# Minibinder design against ribosomal protein L11 methyltransferase

Target sequence: MRAFCLPIRSRKNMNNHYQVTVTTENTDLREIIIALLADAGFDGFEETESELKAYIPAELYDAAILEALLQPHQLAFTAELVEKQNWNAVWESNFEPVTINDFAGIRAHFHPPFGDTVQYEIVITPKMSFGTGHHATTHMVMQLMRDIDFSGKQVFDFGTGTGILAILAEKLGAGEVLATDNDDWCIENATENSMINNCGRITIKKVTDGKESGPFDIIIANINKNIILDNIAYLAAAVQPGGTVLLSGLLEQDEADILEAAGKHQWQHQITISRNGWIACSFKA

Starting binder, 65 residues: MRRERLIEEFYELYLRGDISPPFFPPFLRSDINEATEIPREDGSLVRFKIEVGGRRLYFVRRRRR

Predicted structure:
């Protein structure tokens, strides 16, 4: 069962860091530099095609040491002090609105409304749910939901997290949506987001597993592969014959295991789509 | 299974704040594509190489005591 909450580290100490930037396209050299800088007290790195960004507590930063480490490789660097308070602003600034073509848009309250550019708008609290990989699996599930008739349907969102998929299901006309999670923080977040979007057909429930009596016309589970596999028998018992099951939160290499498990319950695989190394799978029960 | 277990171990350390200060935007465990553990030969530190939504990140855990 997926639980998405702000990491505890968002409440951590106030120490400043230097961000050191080294420009090089040489991948092997970047690995060498990462090892050298880690030994010198750097505690984090981000690597791109042309740059290495490295982070060190400000009290450990020493430009002379860096020059000595980098000059044998003919590498220059720049350094910039990054303060703790900038992390809250960076967190919020990394939350960007997302659209699925003209179908749906997801934003925070401080973003401009999408207006007529999307058919369905969803407002989500930014502190709770928008990592890059989250956008990929959520994007794919919403893409699949576009082609499904939700009007009057009984929907189960297993591992609801922020409630975003349950909210979309209601906006698509669902008769009733059950949204479950095992994490108190997610229950609170989904409840808040449901209210922000004026949803009245969503029941949000804390559970320890996917055992629900059903029957459901549509089941959605955008959660960890192992949680899906551990609960797939419960989902199979709860879905109506001919109902739809959408599964995501899966890597491309997970597909074979998912198809095997679904086949044991005689679910008919409809489609797998992929985005940024993640997949979403659709089945008919 | 070794990859999935490493991701879970890394993410637990990440959430507890045991591994690197908060200089990256937060991410979910489900955002992690790959994780690799790169220990130093003398055991003094471990680097975790994490692929998150197309980004390549490294986190350093140092041996305590």
């Amino acid at each position: 069962m997926r639980a998405f909450c702000l990491p505890i580290r968002s409440r951590k100490n106030m120490n400043n860091h230097y961000q050191v930037t080294v420009t090089t396209e040489n991948t092997d050299l970047r690995e060498i530099i990462i090892a050298l800088l880690a030994d010198a007290g750097f505690d984090g790195f981000e690597e791109t095609e042309s740059e290495l960004k490295a982070y060190i507590p400000a009290e450990l930063y020493d430009a002379a040491i860096l020059e000595a480490l980098l000059q044998p490789h003919q590498l220059a660097f720049t350094a910039e002090l990054v303060e703790k308070q900038n992390w809250n602003a960076v967190w919020e600034s990394n939350f960007e609105p997302v659209t699925i073509n003209d179908f749906a848009g997801i934003r925070a309250h401080f973003h401009p409304p999408f207006g007529d550019t999307v058919q369905y708008e969803i407002v989500i609290t930014p502190k709770m749910s928008f990592g890059t990989g989250h956008h990929a699996t959520t994007h794919m599930v919403m893409q699949l939901m576009r082609d499904i008739d939700f009007s009057g349907k009984q929907v189960f969102d297993f591992g609801t997290g922020t409630g975003i998929l349950a909210i979309l299901a209601e906006k698509l006309g669902a008769g009733e949506v059950l949204a479950t999670d095992n994490d108190d923080w997610c229950i609170e977040n989904a409840t808040e987001n449901s209210m922000i979007n004026n949803c009245g057909r969503i029941t949000i429930k804390k559970v320890t597993d996917g055992k629900e009596s059903g029957p459901f016309d549509i089941i959605i589970a955008n959660i960890n592969k192992n949680i899906i596999l551990d609960n797939i028998a419960y989902l199979a018992a709860a879905v109506q014959p001919g109902g739809t099951v959408l599964l995501s939160g899966l890597l491309e290499q997970d597909e074979a295991d998912i198809l095997e498990a679904a086949g044991k319950h005689q679910w008919q695989h409809q489609i797998t789509i992929s985005r940024n190394g993640w997949i979403a799978c659709s089945f008919k029960a | 299974m070794r990859r999935e277990r490493l991701i879970e171990e890394f993410y637990e350390l990440y959430l507890r704040g045991d591994i690197s200060p908060p200089f990256f935007p937060p991410f979910l465990r489900s955002d992690i594509n790959e994780a690799t553990e790169i220990p130093r030969e003398d055991g003094s530190l471990v680097r975790f190489k994490i692929e998150v939504g197309g980004r390549r990140l490294y986190f350093v855990r140092r041996r305590r005591r």

The site centered on an acidic target strand, Asp43 to Glu47, which paired with the binder's third strand. Beside it lay a target helix carrying Glu31, Ile34, Ala35, Ala38 and Asp39, while a proline-rich binder loop reached the target's His17, Tyr55, Trp87 and Trp91. All structures and binding outcomes here were computed, and none was measured.

## The first helix and the proline-rich loop

The first design changed the binder's Tyr14 to Gln, Pro25 to Ile and Arg40 to Lys, and was predicted to grip the target more loosely than the starting binder. Tyr14 had packed against and hydrogen-bonded to the target's Arg9, whereas Gln14 rested on its Ile8. Ile25 gave up the proline's light touch on target Val90, and Lys40 kept the salt bridge to target Asp39 but not the packing. The binder also shifted, so no single substitution could be blamed.

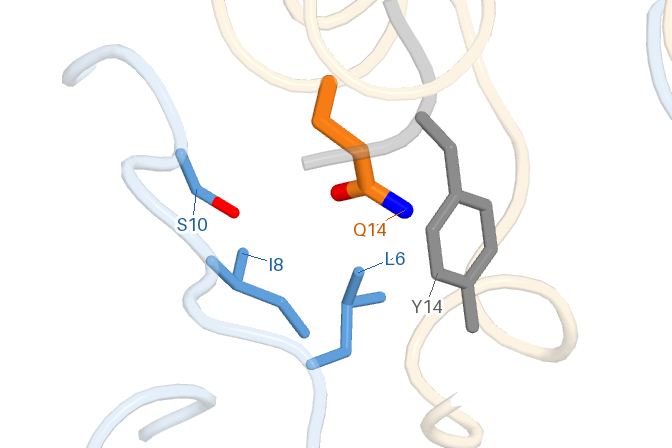
Tyr14 to Gln near target Leu6, Ile8 and Ser10, with the old binder laid onto the new pose (old side chain gray, new orange, target residues blue). Throughout, dashed lines are the polar contacts of just the one model drawn; the text follows the consensus of the predictions, so the two can differ.

With Pro21 changed to Ile, one would expect far weaker binding than from the best design so far. This loop proline had only grazed the target's His17 and Asp43, yet the variant had no reliable pose. Proline restricts backbone rotation, so its value may have been in shaping the loop.

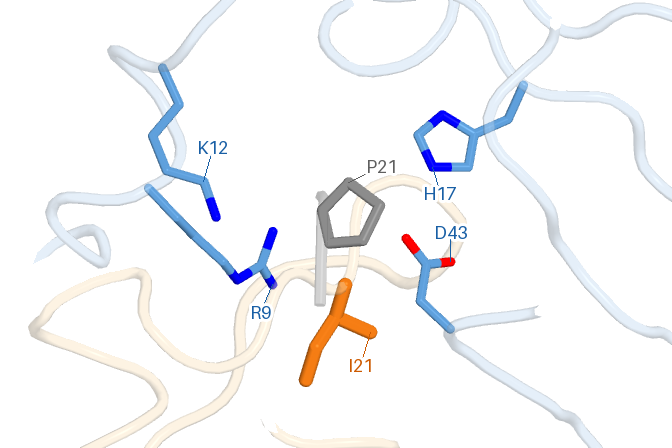
Pro21 to Ile, overlaid on the earlier pose, with target Arg9, Lys12, His17 and Asp43.

Taking the best design so far as the baseline, Glu8 to Ser, Leu15 to Phe and Ile32 to Leu together lowered predicted affinity sharply. Of the original residues, only Leu15 in the first helix had reached the target, brushing its Ile8. The variant could not be placed with confidence, and such sparse contacts did not explain why.

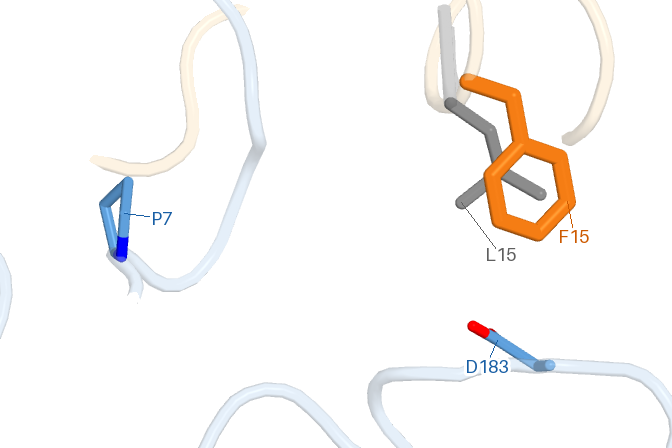
Leu15 to Phe, with target Pro7 and Asp183.

Phe23 to Glu made the binder far worse in modelled binding. The phenyl ring had lain against the target's His17, Asp43, Gly44 and Tyr55, and in the shifted pose glutamate kept only Tyr55. It offered less flat surface and brought a negative charge to a spot beside the target's Asp43, both plausible reasons for the drop.

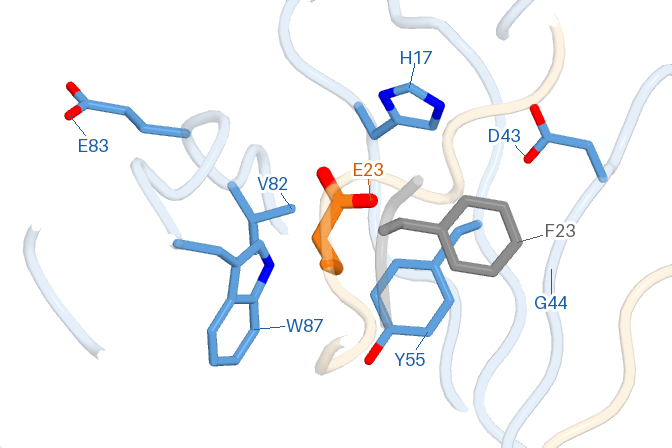
Phe23 to Glu, with target residues including His17, Asp43, Gly44 and Tyr55.

## The loop and the paired strand

Against the best design so far, a variant with Phe23 to Ile, Leu28 to Arg and Arg56 to Glu lost on predicted affinity. Ile23 packed on the target's His17, Tyr55 and Val82, but no longer on Asp43 or Gly44. In the third strand, Arg56 had formed a salt bridge and a backbone hydrogen bond with target Glu47, while Glu56 only skimmed that acidic stretch. Position 28 made no lasting contact either way. Losing the ring or reversing the charge could each have contributed.

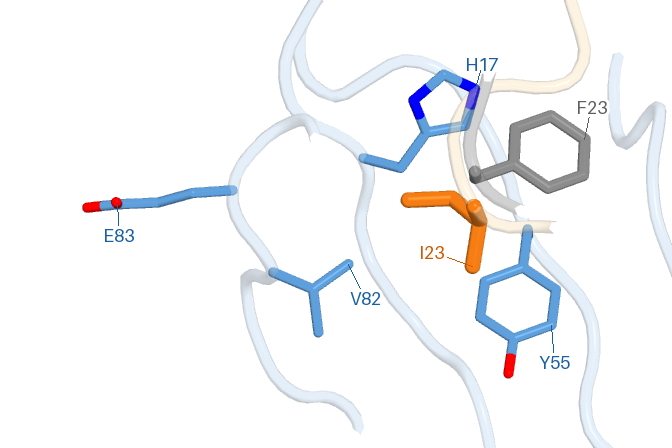
Phe23 to Ile, with the old binder laid onto the new pose, beside target His17, Tyr55, Val82 and Glu83.

Once Arg3 to Lys, Pro21 to Leu and Pro26 to Glu were made, the binder was predicted to hold the target far more loosely, with no dependable pose. Arg3 had made no stable contact, but Pro26 had rested on the target's Trp91, and proline rings stack well on aromatic faces. Two loop prolines were removed at once, including the one at position 21 whose replacement had already proved costly.

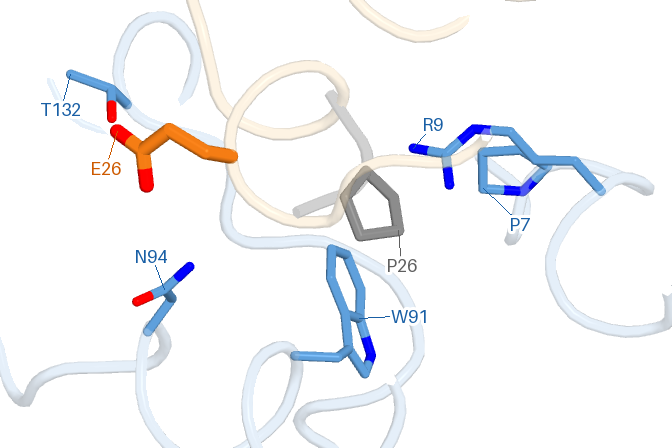
Pro26 to Glu, overlaid on the earlier pose, with target residues including Arg9, Trp91 and Asn94.

The Pro22 to Ala variant would be expected to bind much more weakly than the best design so far. The backbone of Pro22 had hydrogen-bonded to the target's Trp87, and no convincing pose emerged without the proline. Alanine has the same carbonyl, so the ring probably mattered by holding the backbone in position.

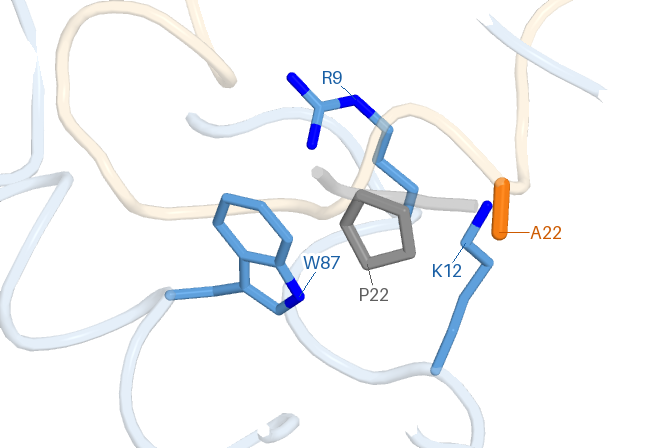
Pro22 to Ala, overlaid on the earlier pose, with target Arg9, Lys12 and Trp87.

Relative to the same baseline, Glu4 to Gln, Phe24 to Leu and Phe27 to Lys greatly reduced computed affinity and left the pose uncertain. Only Phe24 had made steady contact, with the target's Phe45, Glu46 and Tyr55. Removing two aromatic rings may have disturbed that packing or the loop's own structure, but the effects were not separated.

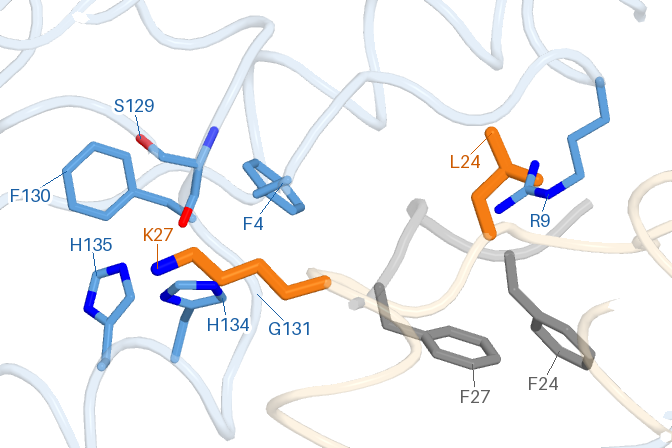
Phe24 to Leu and Phe27 to Lys, overlaid on the earlier pose, with target residues including Arg9, Phe130 and His135.

## The helix tip and the strand pairing

Arg3 to Lys alone left predicted binding about the same. The pose shifted, but neither side chain at this helix position had a lasting target contact, and both were positively charged. This pointed to the proline replacements as the likelier cause of the earlier drop in the design that included Lys3.

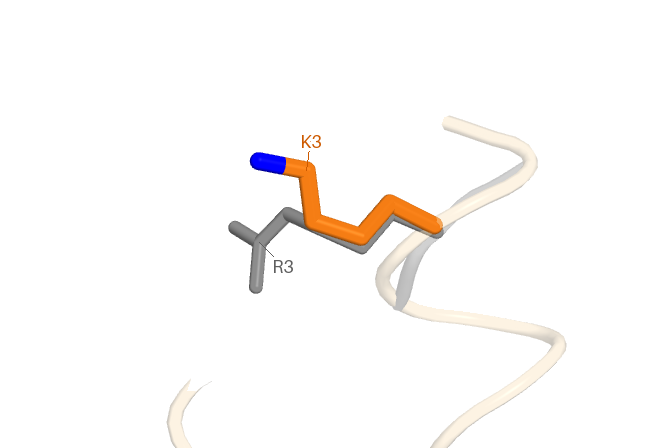
Arg3 to Lys, with the old binder laid onto the new pose and no target residue near enough to draw.

A design combining Glu4 to Asp, Asp31 to Asn and Arg56 to Lys lost heavily to the best design so far on predicted affinity, and its placement was unreliable. The binder's Glu4 and Asp31 had made no steady contact, whereas Arg56 had engaged the target's Glu47. Lysine retains the charge but lacks arginine's broad, flat hydrogen-bonding group, which might have mattered there.

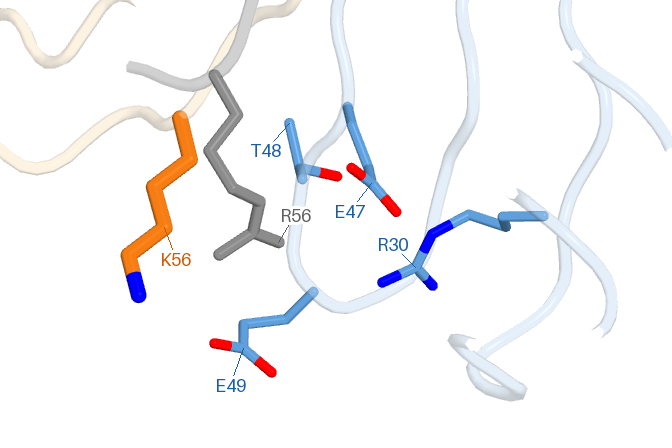
Arg56 to Lys, overlaid on the earlier pose, with target Arg30, Glu47, Thr48 and Glu49.

Once Glu4 to Asp was made by itself, the modelled grip was about as tight as that of the best design so far. The shorter acid merely brushed the target's Asn224 and Asn226 in a shifted pose. Suspicion for the preceding result therefore fell on Asn31, Lys56 or the combination.

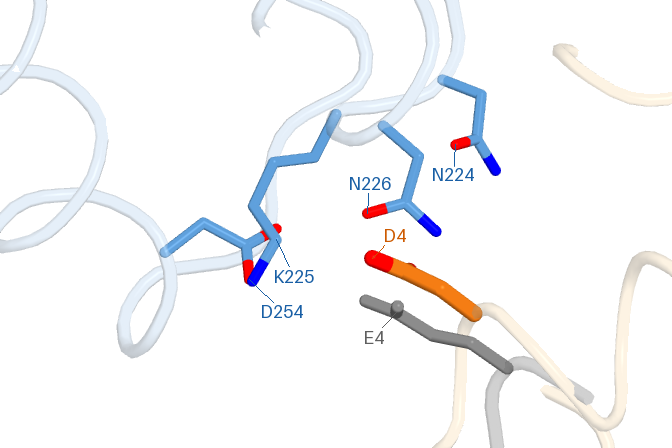
Glu4 to Asp, with target Asn224, Lys225, Asn226 and Asp254.

With Ser30 to Thr, Asp31 to Pro and Tyr58 to Phe, one would expect much weaker binding. Tyr58, in the third strand, had hydrogen-bonded to the target's Glu31 and Glu47 and packed on its Ile34 and Phe45. Phe58 kept the backbone pairing with Phe45 but had no hydroxyl for the glutamates, and it left Ile34. Thr30 made no steady contact, while Pro31 met target His135 and Trp278. The binder moved and lost packing along the target helix, to which either the missing hydroxyl or the new proline could have contributed.

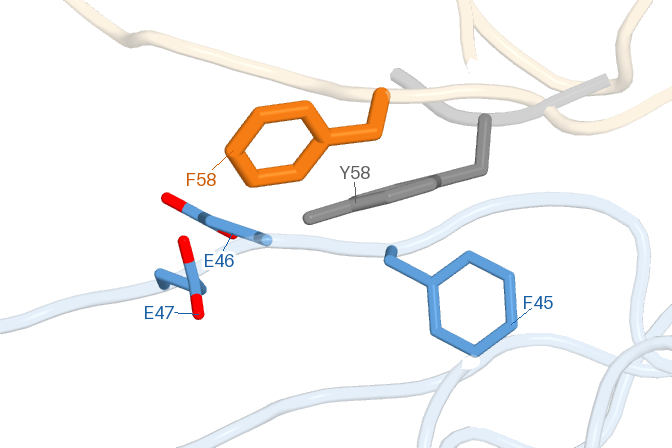
Tyr58 to Phe, with the old binder laid onto the new pose, beside target Phe45, Glu46 and Glu47.

## The loop against the target's aromatic residues

With the best design so far as the baseline, Phe23 to Trp raised predicted affinity. Tryptophan kept the packing on the target's His17, Gly44 and Tyr55 and added a hydrogen bond to its Asp43. Indole offers both a broad face and an NH donor, which seemed to suit this partly aromatic, partly acidic patch. As the pose adjusted, the binder's Pro22 gained contact with target His17, while Phe24 lost its earlier packing. Trp23 was carried forward.

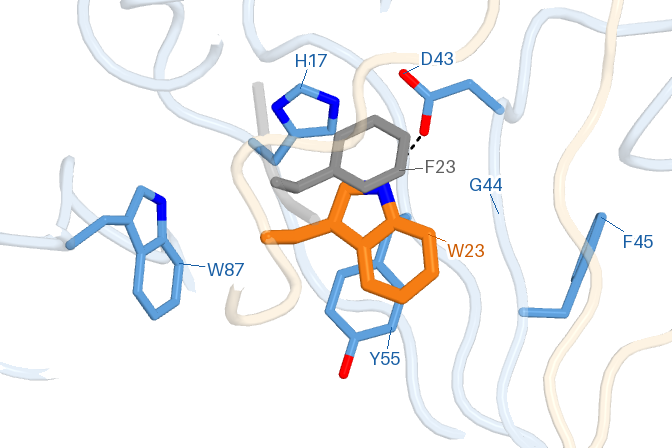
Phe23 to Trp, with target residues including His17, Asp43, Gly44 and Tyr55.

On this new background, Pro26 to Ala made modelled binding far worse. The proline had packed against the target's Leu6, Trp87 and Trp91, and the alanine variant had no trustworthy pose. As with glutamate at this position, losing the ring probably cost both nonpolar contact and loop rigidity.

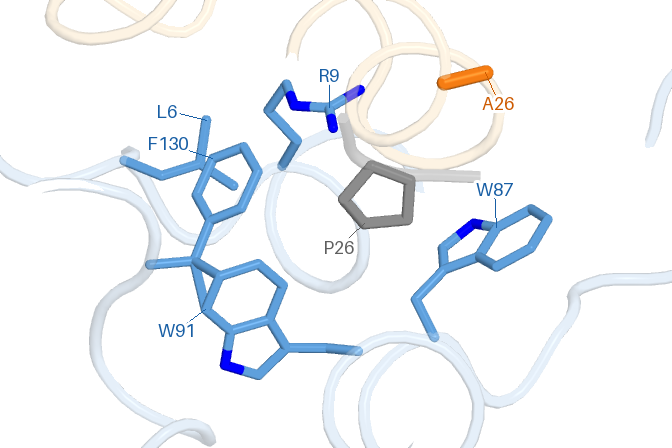
Pro26 to Ala, overlaid on the earlier pose, with target residues including Leu6, Trp87 and Trp91.

## The binder's sheet and its flanking loops

Against the best design so far, a variant with Glu34 to Ser, Leu45 to Tyr and Arg47 to Ile won on predicted affinity. In the second strand, Leu45 had packed on the target's Ala38, and Tyr45 extended this to target Asp39, with a hydrogen bond as well. Ile47 only grazed the target's Ile34 and Ala38, where arginine had packed on Ala35 and Ala38. The binder's position 34 had no steady contact before or after. Tyr45 offered the most evident explanation, but it was not tested alone and the pose shifted. All three substitutions were kept.

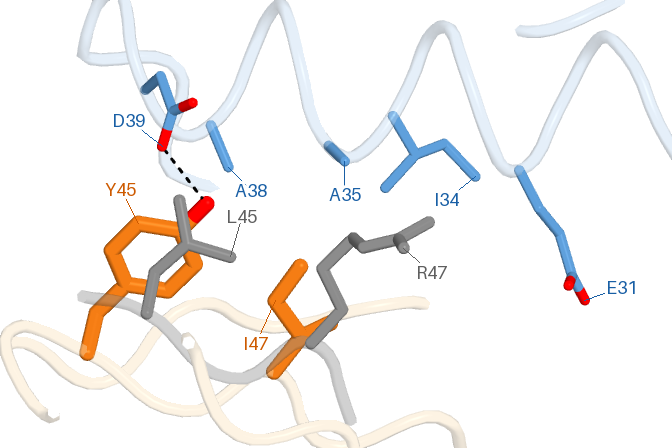
Leu45 to Tyr and Arg47 to Ile, with target Glu31, Ile34, Ala35, Ala38 and Asp39.

Once Leu28 to Ser, Asn33 to Ala and Gly53 to Leu were added, the predicted grip was far looser than that of the best design so far. None of the original residues had held the target steadily, and of the new ones only Leu53 brushed it, at Asn94. The binder shifted and Trp23 lost its hydrogen bond to target Asp43. An indirect effect was plausible, since loop glycines often adopt shapes that leucine cannot.

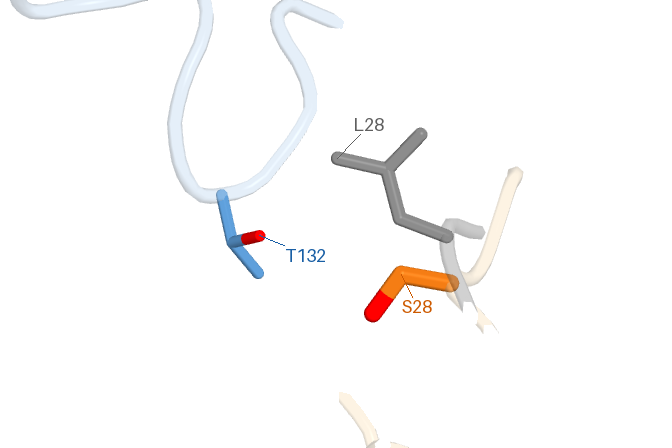
Leu28 to Ser, with the old binder laid onto the new pose, near target Thr132.

## What the predictions favor at this site

The best design overall carried Phe23 to Trp, Glu34 to Ser, Leu45 to Tyr and Arg47 to Ile. It had a confidently modelled interface and was predicted to bind better than the starting binder.

Final sequence: MRRERLIEEFYELYLRGDISPPWFPPFLRSDINSATEIPREDGSYVIFKIEVGGRRLYFVRRRRR

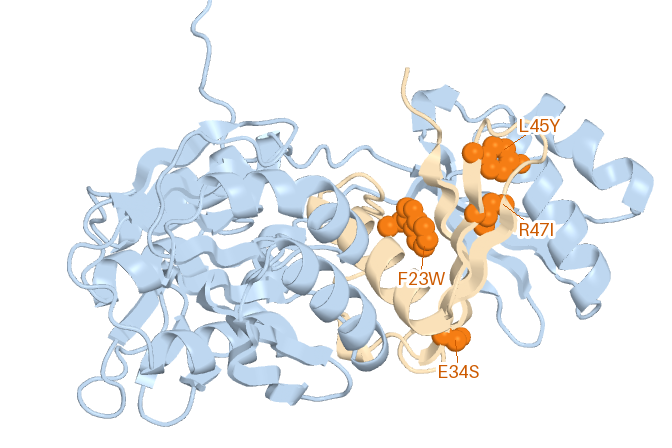
The final complex, with the target pale blue, the binder pale orange and the side chains that differ from the start as orange spheres.

The predictions favored a binder that paired Arg56, Tyr58 and Val60 with the backbone of the target's Glu47, Phe45 and Asp43. Positive side chains at binder positions 40, 49 and 55 met the target's Asp39, Glu31 and Glu46. Aromatic residues able to donate a hydrogen bond suited this acidic surface: Trp23 at target Asp43 had the clearest support, while Tyr45 at Asp39 and Tyr58 at Glu47 rested on combined substitutions.

The predictions also favored keeping the binder's Pro21, Pro22 and Pro26, in the loop that met the target's His17, Trp87 and Trp91. They argued against replacing those prolines, against an acid at position 23 and, less certainly, against changing Arg56 or Tyr58. Conservative swaps at binder positions 3 and 4 were tolerated, but a lack of target contact did not make other positions safe to change.